Q: A tryptophan on a strand stands out in this site, beside a helical surface bearing acidic side chains. What protein is this, and what is the binder?

A: The target is a bacterial ABC transporter, possibly just one domain, and the binder is a nanobody. All structures and binding outcomes here come from computation, not measurement.

Q: These are the sequences, with residues numbered sequentially rather than by an antibody scheme.

Target: MQYQLVLQVPADSLEGFDALLEFEDRLISELAGAGDVDGHDFGSGEINFFIITANPNLAFERCVDLLSHVGLLHHVVAAYRSLNSDEYSVVWPKTFHGEFNVA

Starting binder, our initial reference: QVQLQESGGGLVQAGGSLRLSCAASGRISRFTLMGWYRQAPGKERELVATIFSSGSTQYADSVRGRFTIARDNAKNTVYLQMNSLNPEDTAVYYCNAVGFDPELNDIGEYWGQGTQVTVSS

Predicted structure:
């Protein structure tokens, strides 16, 4: 079963196009085959990074070092859906409340 | 299931040193990262130091050069050596760890109860 994992961060957390591309390159490296980065998108006040993976919880774990190093671990929302569904399940933060949306 | 226990806090005069320890127990034997946060009265909790499974470290600017974080993987313990303490370091210090639990197929974040550090002038 393949899933789409979304890493959603505040739009101002990666300053400039170069910082965004560098972060995306680092995601590819950290995932090391546990998922494929499928690109990014801009929402209303956030940036979404899309990852195709068979195990979204493990894929997110592979991203924890990078997210912590750049100061985003406590600002990111991570959620996934099966590719056949539009309903998301939130992986992180463990205290998340409300509805997860990709704008 | 996973418990973090801090020790080593206390009262110390300015210029002194303290060493904090945090032992992790439970079924997670290797954490992706471990670290220390602190919270002073009337302030928000802030990052002090992080050590990653790779061994690399990250420090808040206010403690760089004075504090050293280290981990002992065999004991699943993280340490914070705090030198040249000043009154602005007075806070409750919290151990933090992030790790994947393969039995639950889930990532977790864990916090200790905190240990008080008080630096007198």

Does binding survive p.Phe100Trp with p.Glu109Lys intact?

A: No, it is predicted to weaken greatly. In the binder's CDR3 loop, Phe100 rests against target Asn57, Leu58 and Glu61, while Glu109 hydrogen-bonds to target His74 and touches Trp92. The mutant cannot be placed reliably. The larger ring or the reversed charge could be responsible.

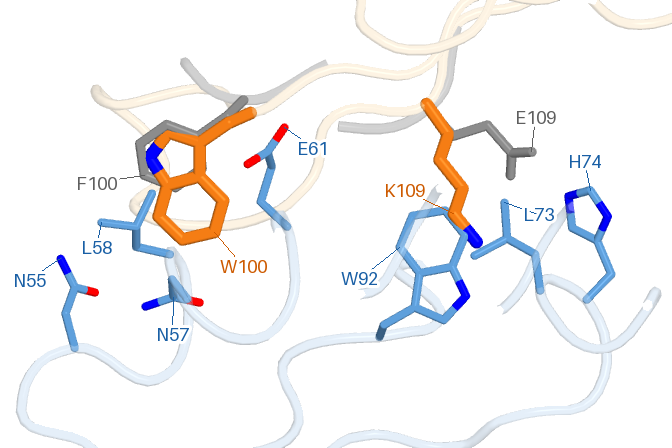
Mutations p.Phe100Trp and p.Glu109Lys overlaid on the reference pose near Glu61, His74 and Trp92, with old side chains gray, new ones orange and target residues blue. These views use one predicted model apiece and draw its polar contacts as dashes; the discussion ignores those that don't recur across predictions.

Q: Imagine a binder differing from the reference only by p.Phe100Tyr and p.Gly108Ser. How would its affinity compare?

A: Much higher predicted affinity, so this becomes the reference. Tyr100 keeps the same three partners, and its hydroxyl may suit their partly polar surface. Ser108, also in CDR3, only grazes target Trp92 and Lys94. Framework Tyr37 gains contact with target His74, while binder Asn105 loses a backbone hydrogen bond to Asn57. These small shifts hardly explain so large a gain.

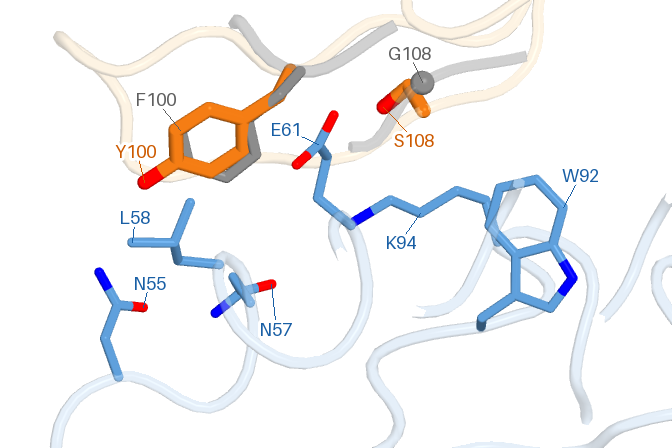
Mutations p.Phe100Tyr and p.Gly108Ser with target Asn57, Leu58, Glu61, Trp92 and Lys94.

Q: If p.Gln58Thr and p.Asn105Leu were made, would you call the result stronger or weaker?

A: Far weaker, by prediction. Binder Gln58 in CDR2 hydrogen-bonds to the backbone of target His69, and Asn105 in CDR3 to target Asn55. No dependable pose emerges for the mutant. Threonine may be too short, and leucine's side chain cannot hydrogen-bond.

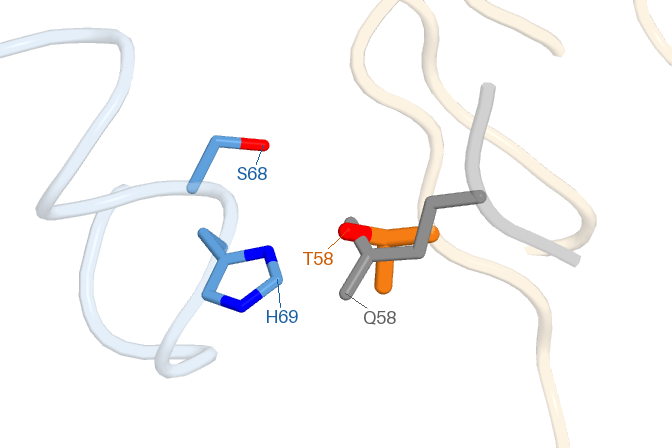
Mutation p.Gln58Thr beside target Ser68 and His69.

Q: What is the net effect of p.Asn105Ser with p.Glu109Asn?

A: A large predicted loss. Both replacements are polar but shorter, so they may fall short of target Asn55 and His74, the respective hydrogen-bond partners. That is an inference, since the mutant's placement is uncertain.

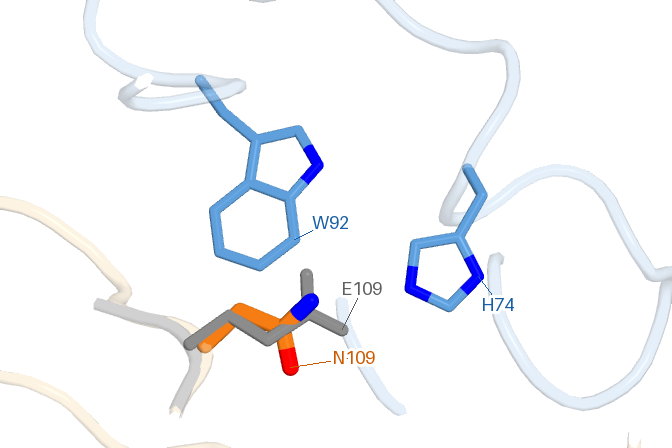
Mutation p.Glu109Asn overlaid on the reference pose near target His74 and Trp92.

Q: After p.Thr32Arg and p.Asp106Gln, does binding go down?

A: Yes, it is predicted to drop sharply. In CDR1, Thr32 hydrogen-bonds to target Glu61 and touches Val64; arginine there forms salt bridges with Glu61 and Asp65. But in CDR3, Gln106 gives up aspartate's salt bridge to target Lys94, and binder Leu33 and Val98 lose contact with Val64. The new charge pairs apparently cannot offset these losses.

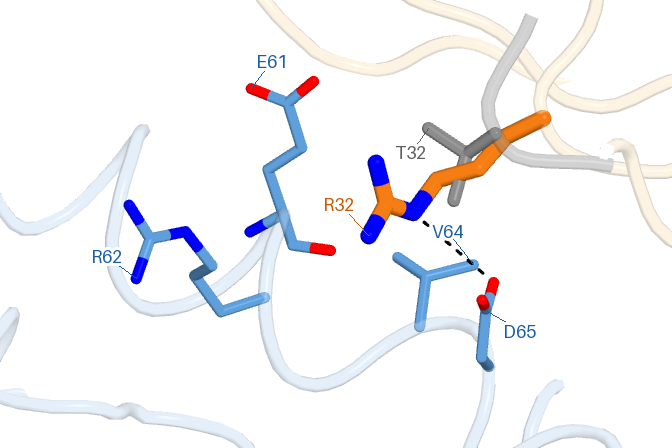
Mutation p.Thr32Arg among target Glu61, Arg62, Val64 and Asp65.

Q: Does binding survive p.Tyr100Met with p.Ser108Trp?

A: No, it weakens in the model. Met100 retains only Glu61 of tyrosine's three partners, and binder Asn105 loses its bond to Asn55. Trp108 now leans on target Lys94, but a flexible chain at 100 probably covers its patch less well than a flat ring.

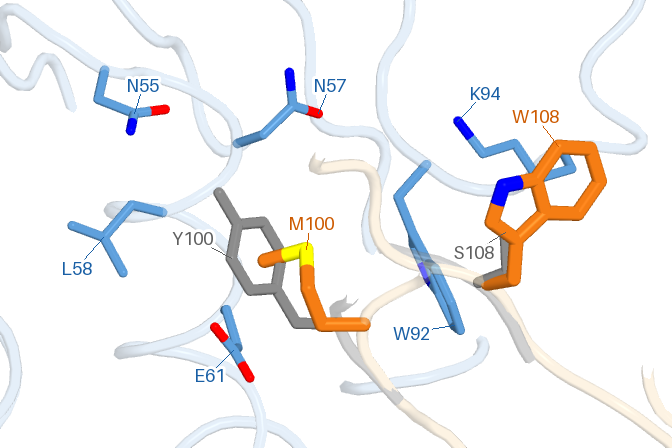
Mutations p.Tyr100Met and p.Ser108Trp with target Asn57, Leu58, Glu61 and Lys94.

Q: Imagine only p.Phe52His and p.Val98Ile changed. How would affinity compare?

A: Higher predicted affinity, and both carry into the new reference. In CDR3, Ile98 adds target Leu73 to valine's partners, Val64 and Trp92. In CDR2, His52 keeps target Asp65 but lets go of Ser68 and His69. Nearby, binder Ser56 gains a hydrogen bond to Asp65, and Gln58 one to the Ser68 backbone. A smaller, polar ring may favor this network, although Tyr100 sheds some packing and Asn105 loses its bond to Asn55.

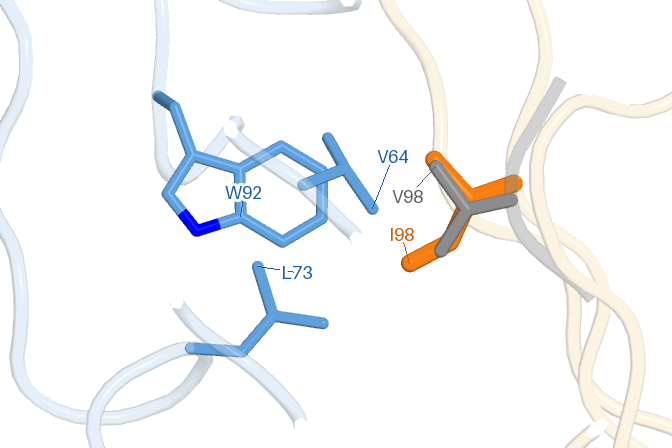
Mutation p.Val98Ile with target Val64, Leu73 and Trp92.

Q: Would p.Asp106Trp with p.Ile107Lys make a stronger or weaker binder?

A: Much weaker, the model says. Binder Asp106 pairs with target Lys94, and Ile107 nestles against Phe60, Glu61 and Trp92. The mutant finds no convincing pose. Removing a salt bridge and putting a charge against aromatic rings are both plausible causes.

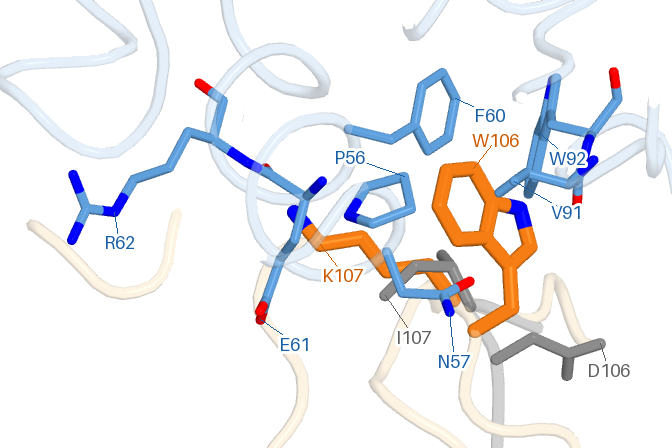
Mutations p.Ile107Lys and p.Asp106Trp overlaid on the reference pose near target Phe60, Glu61 and Trp92.

Q: What is the net effect of p.Gln58Leu with p.Ser108Gly?

A: A predicted loss. Binder Leu58 still touches target His69 but cannot make glutamine's hydrogen bonds to Ser68 and His69. Gly108 gives up only glancing contacts, so the missing amide seems the likelier cause, though glycine may also loosen the loop.

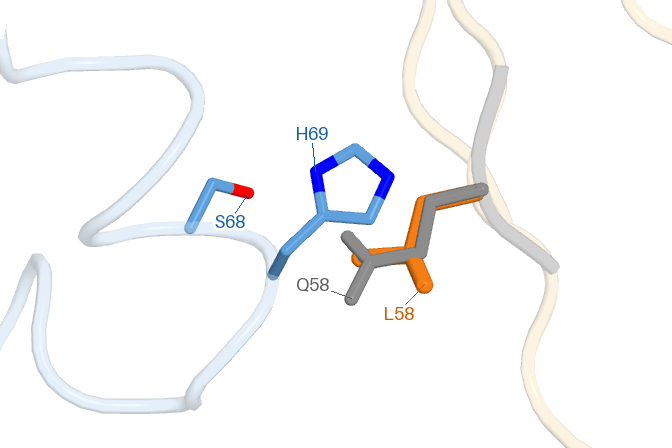
Mutation p.Gln58Leu beside target Ser68 and His69.

Q: Does binding go down after p.Ile98Val and p.Ser108Trp?

A: No, it is expected to stay about level, and the reference is unchanged. Val98 loses target Leu73 and Trp108 makes no lasting contact, while binder Tyr100 and Asn105 recover their earlier contacts. Unless the effects cancel, this suggests that His52 mattered more than Ile98, and that methionine caused the loss when paired with Trp108.

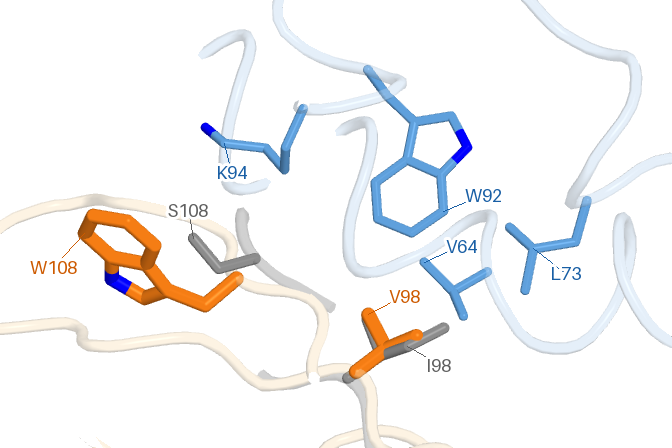
Mutations p.Ile98Val and p.Ser108Trp with target Val64, Leu73, Trp92 and Lys94.

Q: Does binding survive p.Arg30Tyr with p.Ser53Arg intact?

A: Yes, and it is predicted to improve, making this the reference. Neither original residue holds a steady contact. Now Tyr30 in CDR1 brushes target Glu61, and Arg53 in CDR2 forms a salt bridge with it, despite nearby target Arg62. Binder Tyr100 regains its packing and Asn105 its bond to Asn55, though Ile98 slips off Val64. The charge pair plausibly helps, but it is not isolated.

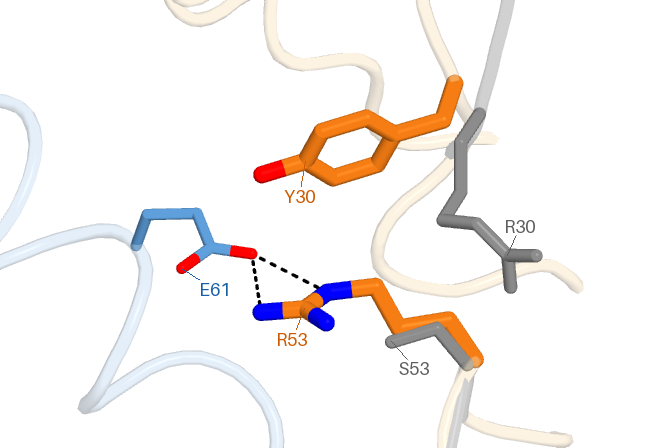
Mutations p.Ser53Arg and p.Arg30Tyr near target Glu61.

Q: Imagine the reference with p.Asn105Thr and p.Ile107Gln. How would affinity compare?

A: Far lower predicted affinity. Binder Asn105 bonds to target Asn55 and touches Asn57, while Ile107 lies against Phe60 and Glu61, its backbone bonded to Lys94. The mutant has no trustworthy placement. As with lysine, a polar side chain at 107 may suit Phe60 poorly, though threonine could contribute.

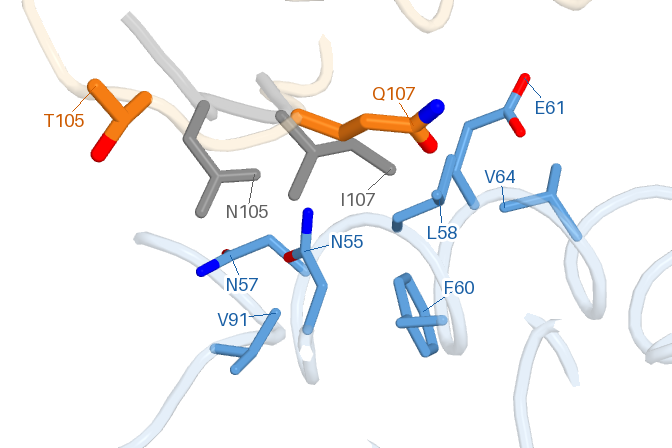
Mutations p.Ile107Gln and p.Asn105Thr overlaid on the reference pose near target Asn55, Asn57, Phe60 and Glu61.

Q: With p.His52Leu and p.Ser108Thr, is the binder stronger or weaker?

A: Far weaker in the prediction. Leu52 still touches target Asp65, and Thr108 grazes the same residues as serine. Binder Tyr37 gains a hydrogen bond to His74, but Arg53 loses its salt bridge and Ser56 its bond to Asp65. Leucine may support that polar CDR2 arrangement poorly.

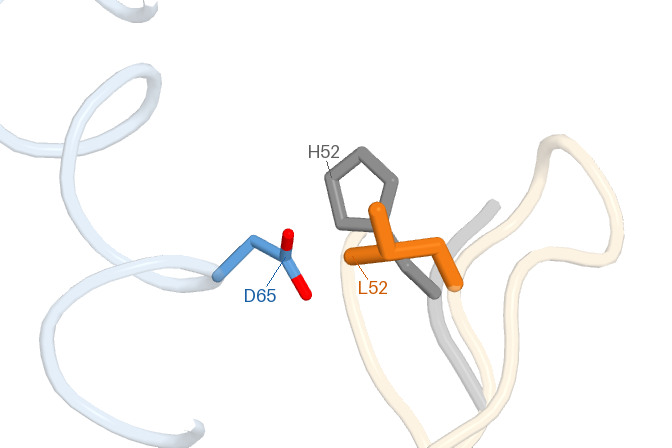
Mutation p.His52Leu beside target Asp65.

Q: What is the net effect of p.Arg53Tyr with p.Tyr100Asn?

A: A large computed loss. Tyr53 makes no stable contact in place of the salt bridge, and Asn100 scarcely reaches target Glu61. Binder Thr32 loses its bond to that glutamate too, and Ser56 its bond to Asp65. The hold on the helix seems to loosen broadly.

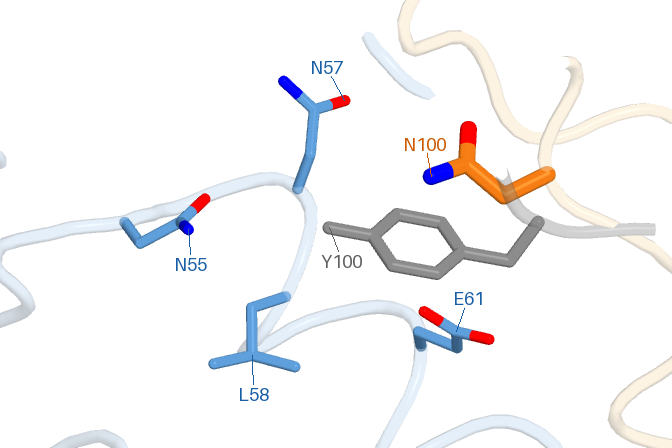
Mutation p.Tyr100Asn with target Asn55, Asn57, Leu58 and Glu61.

Q: After p.Tyr100Ala and p.Asn105Val, does binding go down?

A: Yes, steeply, according to the model. Ala100 only skims target Glu61, and Val105 skims Asn57 with no bond to Asn55. Binder Tyr30 gains a hydrogen bond to Glu61, but Arg53's salt bridge and Ile107's backbone bond disappear. Smaller side chains probably leave CDR3 poorly seated.

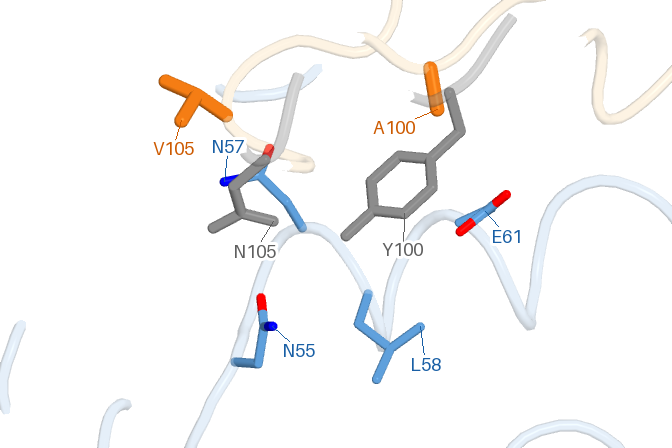
Mutations p.Tyr100Ala and p.Asn105Val with target Asn55, Asn57, Leu58 and Glu61.

Q: Does binding survive p.Tyr100Gly with p.Ser108Asn?

A: No, it is predicted to weaken greatly. Gly100 loses all of tyrosine's contacts, while Asn108 settles against target Lys94. Binder Tyr30 again bonds to Glu61, but Arg53 and Ser56 lose their acidic partners. The missing ring is the likelier cause.

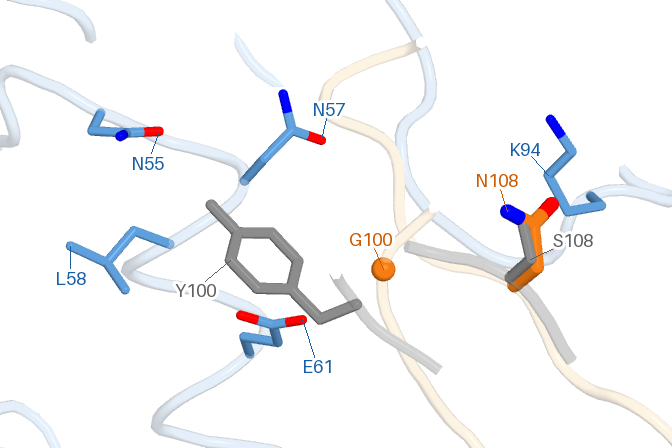
Mutations p.Tyr100Gly and p.Ser108Asn with target Asn57, Leu58, Glu61 and Lys94.

Q: Which design comes out best overall?

A: The one carrying p.Arg30Tyr, p.Phe52His, p.Ser53Arg, p.Val98Ile, p.Phe100Tyr and p.Gly108Ser. It is predicted to bind far better than the start, with a confidently modelled interface.

Its sequence is: QVQLQESGGGLVQAGGSLRLSCAASGRISYFTLMGWYRQAPGKERELVATIHRSGSTQYADSVRGRFTIARDNAKNTVYLQMNSLNPEDTAVYYCNAIGYDPELNDISEYWGQGTQVTVSS

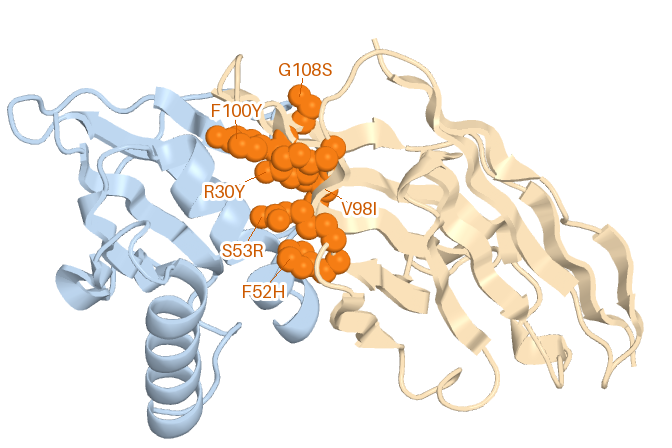
The final complex, target pale blue and binder pale orange, with side chains that differ from the start as orange spheres.

Q: What does this target want from a binder?

A: The predictions favor a single aromatic ring at binder position 100, covering target Asn57, Leu58 and Glu61, and a hydrophobic side chain at 107 against Phe60. Around these, they favor Asn105 facing Asn55, Asp106 facing Lys94 and Glu109 facing His74. Along the helix, they favor Thr32 and Arg53 at Glu61, His52 and Ser56 at Asp65, and Gln58 hydrogen-bonding to Ser68 and His69. Position 98 appears to accept valine or isoleucine, and 108 contributes little direct contact.

Mutations came in pairs, so individual assignments remain inferences. Still, the predictions argue against losing the ring at 100, making 107 polar, removing the acids at 106 and 109, putting leucine at 52 or 58, or replacing Asn105. They also warn against adding a salt bridge at the cost of established contacts.